The target is a putative snRNP Sm-like protein.

Target sequence: MDQARPLDALNRGRDKRVIIDLKNSKQFIGTLKAFDIHINTVLEDAEERVDGEAKRKLGTVFIRGDTIVSISLEK

Starting antibody Fv, numbered sequentially along each chain: VH: QITLKESGPTLVKPTQTLTLTCTFSGFSLENLTVAVSWIRQPPGKALEWLALIRAEFGSDNNPSLKSRLTVTKDTSKNQVVLTMTNMDPVDTATYYCARFHIRLGFDYWGQGTLVTVSS VL: DIQMTQSPSSLSTSVGDRVTITCRASQGISSYLAWYQQKPGKAPKLLIYEASSLQSGVASRFSGSGSGTDFTFTISSLQPEDVATYFCQQHDETPFTFGQGTKLEIK

Predicted starting complex, target first:
Amino acid sequence: MDQARPLDALNRGRDKRVIIDLKNSKQFIGTLKAFDIHINTVLEDAEERVDGEAKRKLGTVFIRGDTIVSISLEK
Amino acid sequence: QITLKESGPTLVKPTQTLTLTCTFSGFSLENLTVAVSWIRQPPGKALEWLALIRAEFGSDNNPSLKSRLTVTKDTSKNQVVLTMTNMDPVDTATYYCARFHIRLGFDYWGQGTLVTVSS
Amino acid sequence: DIQMTQSPSSLSTSVGDRVTITCRASQGISSYLAWYQQKPGKAPKLLIYEASSLQSGVASRFSGSGSGTDFTFTISSLQPEDVATYFCQQHDETPFTFGQGTKLEIK
């Protein structure tokens, strides 16, 4: 019987490339380095995409949890 | 637009196995911040969480129901299936599927389905 | 298992009154506490998440406070459409657990 904490699933994405979709339809792709209980998230080697196209490379990005719609592994 | 809907039998005899299907749309279990959960509510009583399933794990089942619960998923159909063995009249309840969000809790619920277990 | 003890179990009051409902967890749950409204025959509706944050589309007369073990839900000025049962719920660890509910009625 596994006990689950809210952040367990997100911890499995640590140090992996993730796609973060935001409420304003922007998307970030980067390496998931850190997050807190509010899902405020730090990506490294991040890239901003608009309409599916890469627009800027950003390095390290802090993203407010309340703007995030989804965090998915990049396959 | 996020939706969930429960389907399955509404009447079950004691000792039979209940199988309910949750069909959802507007989100994917590949999203690490969400999961699908089963929750029930006996008439006039408190809500009871039954199980949670995520893309990256098996299910987490309420230990009070021990091995009676099996939860599976079919990601190609956006479906989650609850199987509950050895039904008893005390299991009569409205069964909900709901989206669990790790930050928000249960932010989207199906309409629920009443399952009656009659002796 | 984390027990959620909610008080009062029922409450009858007047339109315009301030309503306060409390919820106590049997162990610390940080701010992993949500409040739901449930009307007869309907699924619960999320009102407050993270103990104090208002869900999108929810009227501002609803609020929540607290952290750790003691939490409070408030309706600043009761409206007729607020007649419902209200539940707290923790999601710090499984099994996730709900308070027994507070049935709110208008005199």

All structures and binding outcomes here are computed predictions, not measurements.

## Mutant 1: VH 33 and 103

VH T33->L and VH R103->P together make predicted binding weaker. In the starting design, our first reference, T33 in CDR-H1 rests against target I71. R103 in CDR-H3 lies against target H38 and I39 and hydrogen-bonds to the H38 backbone. The mutant cannot be placed reliably on the target, so its contacts are unknown. Proline removes the long arginine side chain and may distort the loop, but the pair does not separate the two effects. The reference stays.

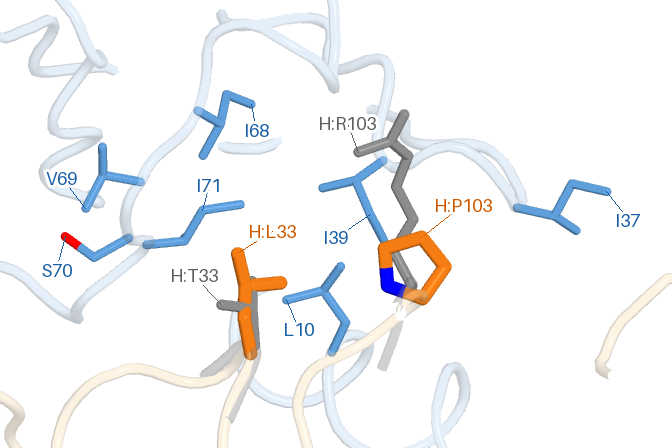
VH T33->L and R103->P near target I37, I39 and I71, with old side chains gray, new ones orange and target residues blue. These views use one predicted model apiece and draw its polar contacts as dashes; the discussion ignores those that don't recur across predictions.

## Mutant 2: VH 33 and 60

With VH T33->L and VH D60->Y, computed binding goes up sharply. Where threonine meets only target I71, leucine reaches L10, I39, S70 and I71, a largely hydrophobic patch that should suit a longer aliphatic side chain. In CDR-H2, D60 only grazes target A4, while tyrosine lies against Q3 and A4. VL T94 also gains a backbone hydrogen bond to target Q3. Either mutation could contribute, and both enter the new reference.

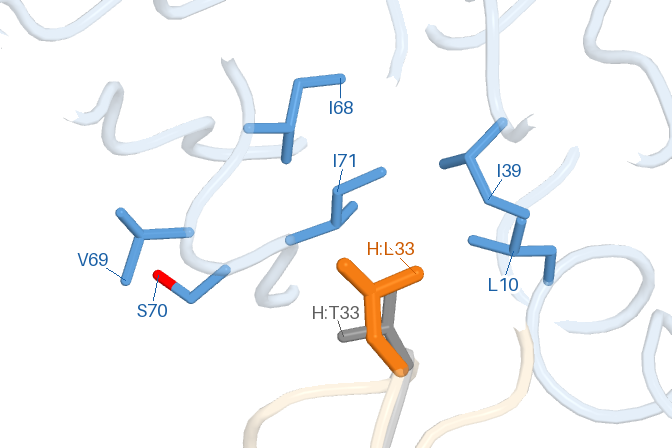
VH T33->L among target L10, I39, S70 and I71.

## Mutant 3: VH 61 and VL 32

VH N61->D with VL Y32->A is predicted to impair binding. Neither residue at VH 61, in CDR-H2, makes a lasting target contact. Y32 in CDR-L1 covers target P6 and I37, which alanine no longer reaches, so the missing ring is the likelier cause. VH F100 and VL F96 pick up contact with target P6, while VH Y60 and VL T94 lose theirs with Q3. Neither mutation is kept.

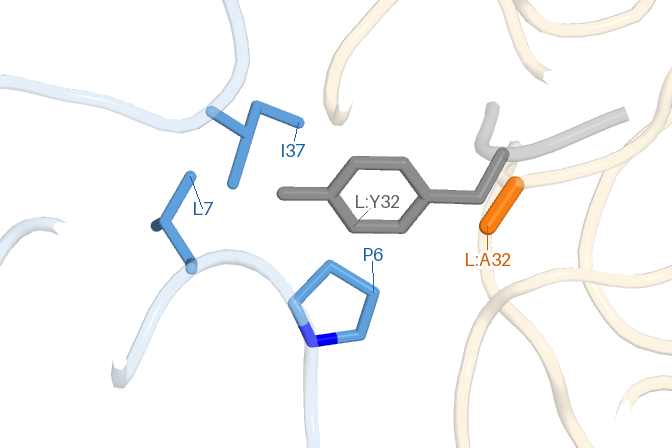
VL Y32->A beside target P6, L7 and I37.

## Mutant 4: VH 57 and 60

For VH F57->A and VH Y60->D, predicted binding is stronger. Both reduce direct contact from CDR-H2: alanine loses phenylalanine's faint touch on target R12, and aspartate only brushes A4 where tyrosine met Q3 and A4.

Elsewhere, VH F100 and VL F96 gain target P6, and VH I102 gains L7. VL Y32 loses P6, and VL T94 loses its Q3 hydrogen bond and A4 packing. The smaller residues may let the loops settle better, though the contacts give no clear cause. This becomes the reference, carrying VH L33 and A57, with the original D60 restored.

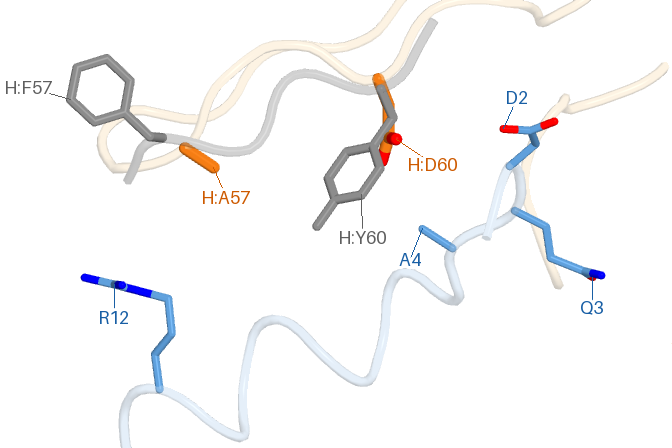
VH F57->A and Y60->D with target Q3, A4 and R12.

## Mutant 5: VH 32 and 54

After VH L32->N and VH R54->K, computed binding goes down steeply. L32 in CDR-H1 nestles against target L10 and I71 and shares a backbone hydrogen bond with I71. R54 in CDR-H2 touches target A9. No dependable complex emerges for the mutant. Lysine preserves the charge, so putting a polar amide into a hydrophobic patch seems the more probable problem. The reference is unchanged.

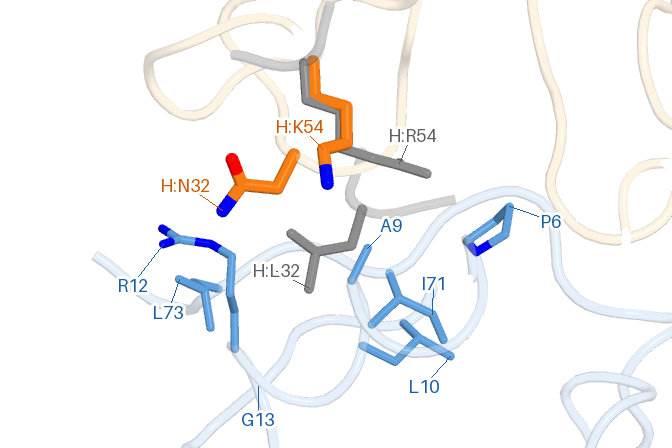
VH L32->N and R54->K overlaid on the reference pose, near target A9, L10 and I71.

## Mutant 6: VH 31 and 102

VH N31->Y plus VH I102->V gives much weaker predicted binding. N31 in CDR-H1 hydrogen-bonds to the backbone of target V69 and I71, a natural role for a small amide beside a strand. Tyrosine retains the contact with S70 but loses those bonds. In CDR-H3, valine keeps target P6 and exchanges L7 for I39. The lost hydrogen bonds are the more evident explanation, although valine may share the cost. Both mutations are dropped.

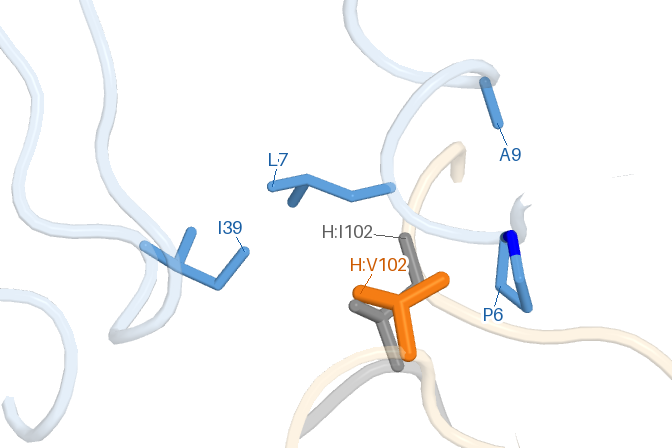
VH I102->V with target P6, L7, A9 and I39.

## Mutant 7: VH 54 and VL 93

VH R54->F and VL E93->S leave predicted binding about the same. Phenylalanine touches target A9 just as arginine does. In CDR-L3, serine gives up glutamate's salt bridge to target R5 and only skims Q3 through P6. Neither binder charge appears essential, unless the two effects cancel. The reference stays.

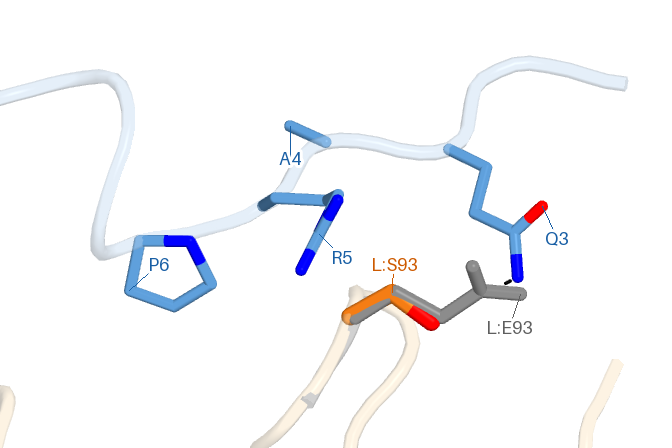
VL E93->S alongside target Q3, A4, R5 and P6.

## Mutant 8: VH 33 and VL 94

Combining VH L33->T with VL T94->I is predicted to impair binding severely. In the reference, L33 spans target L10, I39, S70 and I71, while T94 in CDR-L3 bonds to the target A4 backbone through both its backbone and its hydroxyl. The mutant's placement is too uncertain to read. Threonine probably underfills the hydrophobic patch, and isoleucine has no hydroxyl to offer, so both may matter. Neither is carried forward.

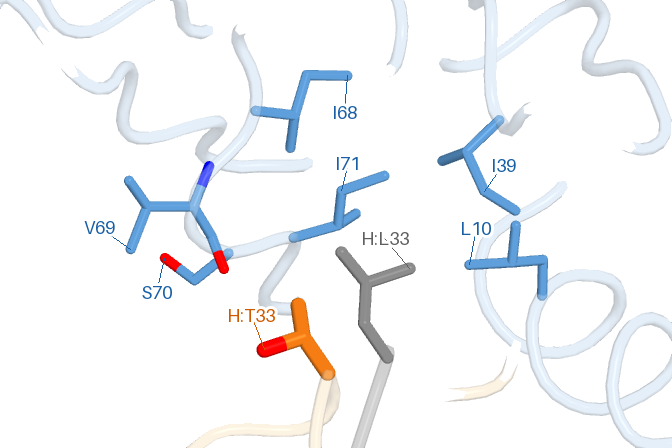
VH L33->T overlaid on the reference pose, among target L10, I39, S70 and I71.

## Mutant 9: VH 102 and VL 93

With VH I102->Y and VL E93->Y, predicted binding is far weaker. Y102 meets target P6 and L7, as isoleucine does. Y93 replaces the salt bridge to target R5 with a hydrogen bond and lies against Q3 and R5. These contacts do not explain so large a drop, though the bulky rings may be hard to accommodate. The reference holds.

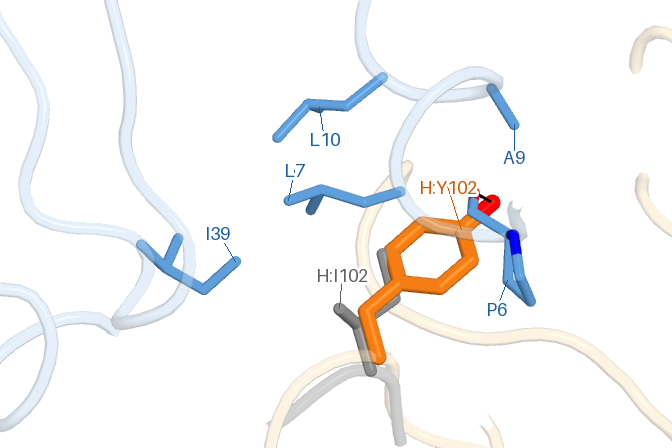
VH I102->Y near target P6, L7, L10 and I39.

## Mutant 10: VL 50 and 92

VL E50->D and VL D92->S send computed binding sharply down. E50 in CDR-L2 hydrogen-bonds to target H38, and D92 in CDR-L3 forms a salt bridge with target R5. There is no trustworthy structure for the mutant, but aspartate may be too short to reach H38, and serine cannot supply the charge that pairs with R5. Both original residues stay.

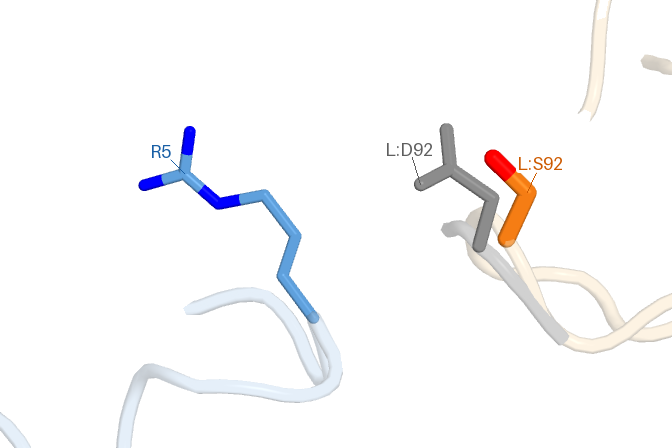
VL D92->S beside target R5.

## Mutant 11: VH 32 and VL 32

The pair VH L32->W and VL Y32->L is predicted to impair binding greatly. Tryptophan keeps the contacts with target L10 and I71, including the backbone bond, and adds R12, G13, V18 and L73. In VL, leucine loses tyrosine's packing and hydrogen bond at target I37. That loss may dominate, or tryptophan may crowd its site: touching more residues need not mean fitting better. Neither mutation is kept.

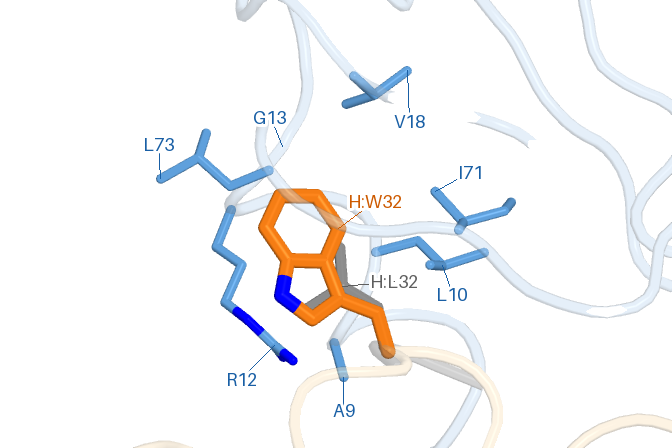
VH L32->W among target L10, R12, G13, V18, I71 and L73.

## Mutant 12: VH 55 and VL 94

The pair VH A55->G and VL T94->Y is predicted to improve binding. Y94 preserves the backbone-to-backbone bond with target A4 and trades threonine's side-chain bond for packing along A4, R5 and P6. A flat ring plausibly suits this stretch of loop, especially its proline. Neither residue at VH 55 contacts the target steadily, but glycine could help by relaxing CDR-H2. Both mutations join the reference.

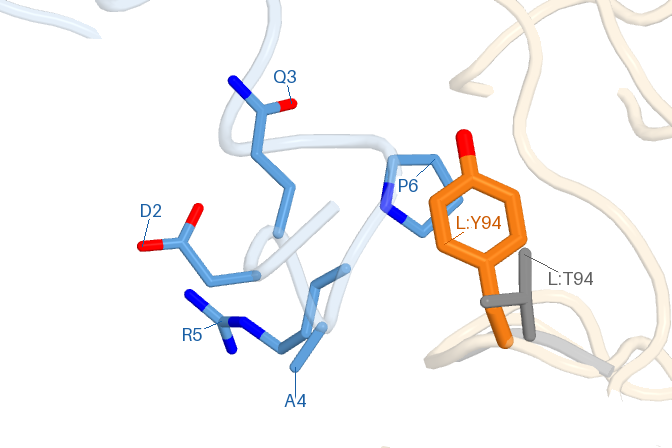
VL T94->Y alongside target Q3, A4, R5 and P6.

## Mutant 13: VH 30 and VL 96

After VH E30->S and VL F96->V, computed binding is essentially unchanged. Either residue at position 30 in CDR-H1 only grazes target I71 and S72. In CDR-L3, valine loses phenylalanine's contact with target P6. Meanwhile VH I102 gains target L10 and I39, VH L33 loses I39, and VH R103 leaves both D66 and the like-charged K23. These shifts may balance out. The reference is retained.

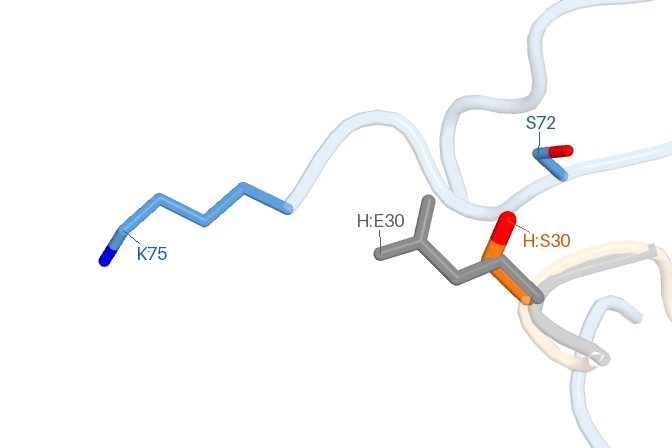
VH E30->S near target S72 and K75.

## Mutant 14: VH 103 and VL 93

VH R103->H with VL E93->V yields weaker predicted binding. R103 lies against target H38, I39 and D66, despite the nearby positive K23, whereas histidine keeps only I39. E93 merely brushes target A4 through P6 in this reference, and valine rests on Q3 and R5. VL Y94 loses R5, and VH E56 gains a backbone hydrogen bond to target R12. Losing arginine's reach is a plausible cause, as is the disturbance at Y94. Both mutations are set aside.

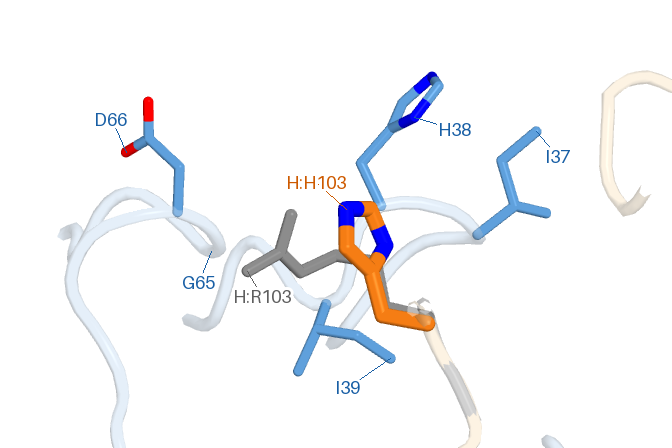
VH R103->H with target H38, I39 and D66.

## Mutant 15: VH 31 and VL 32

When VH N31->P accompanies VL Y32->F, computed binding goes down a long way. Proline still touches target S70 but loses the hydrogen bonds to V69 and I71, and neighboring VH L32 loses its packing against I71. Phenylalanine stays against target I37 but lacks the hydroxyl that bonds to its backbone. Both mutations remove bonds to the target backbone, suggesting that packing alone is not enough. The reference stands.

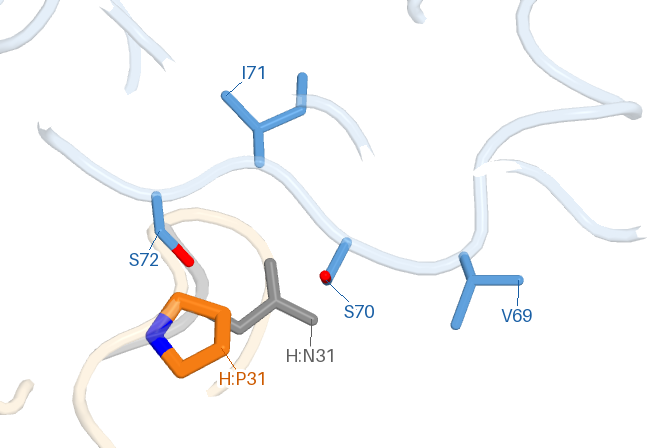
VH N31->P beside target V69, S70, I71 and S72.

## Mutant 16: VL 92 and 93

For VL D92->I and VL E93->I, predicted binding is weaker. Both acids only skim target A4 through P6 in the reference. I92 remains marginal, while I93 settles against target Q3 and R5, and VL Y94 again loses R5. Removing negative charge near that arginine may be costly even without a steady salt bridge, or the new packing may compete with Y94. Neither mutation is adopted.

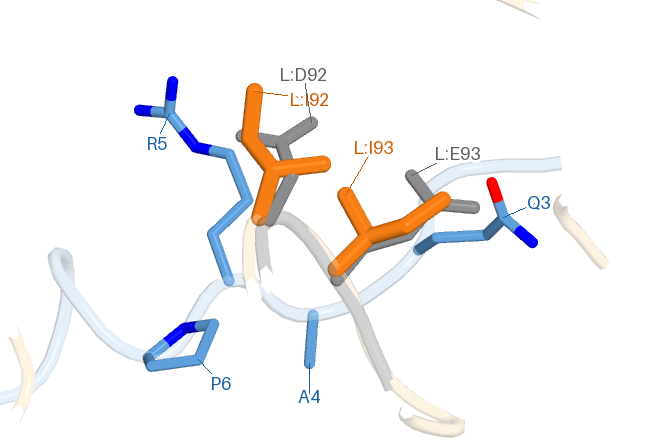
VL D92->I and E93->I alongside target Q3, A4, R5 and P6.

## What the predictions favor

The best design of the series is mutant 12, with far stronger predicted binding than the start. It carries VH T33->L, A55->G and F57->A, and VL T94->Y.

Its sequence: VH: QITLKESGPTLVKPTQTLTLTCTFSGFSLENLLVAVSWIRQPPGKALEWLALIRGEAGSDNNPSLKSRLTVTKDTSKNQVVLTMTNMDPVDTATYYCARFHIRLGFDYWGQGTLVTVSS VL: DIQMTQSPSSLSTSVGDRVTITCRASQGISSYLAWYQQKPGKAPKLLIYEASSLQSGVASRFSGSGSGTDFTFTISSLQPEDVATYFCQQHDEYPFTFGQGTKLEIK

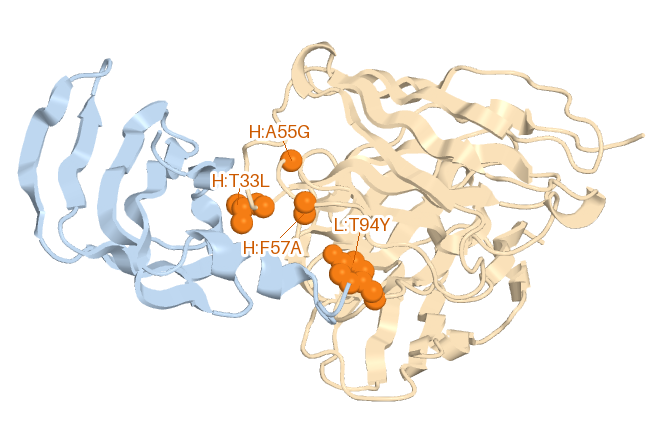
The whole final complex, with the target pale blue, the binder pale orange and side chains that differ from the start as orange spheres.

Along the target strand V69 to I71, the predictions favor a small hydrogen-bonding amide at VH 31, followed by leucines at VH 32 and 33 that together cover target L10, I39 and I71. Around target I37 to I39, they favor tyrosine with its hydroxyl at VL 32, glutamate at VL 50 and a long arginine at VH 103. Target A4 to L7 takes nonpolar packing from VL Y94, VH F100 and VH I102, with VL F96 apparently more dispensable. An acid at VL 92, near target R5, seems worth keeping.

VH 30 and 54 appear tolerant, and small residues suit VH 55 and 57. The predictions argue against proline at VH 31 or 103, a polar residue at VH 32, large rings at VH 31, 32 or 102, replacing VL Y32, and hydrophobic residues at VL 93. Because the mutations come in pairs, each of these single-position preferences remains an inference.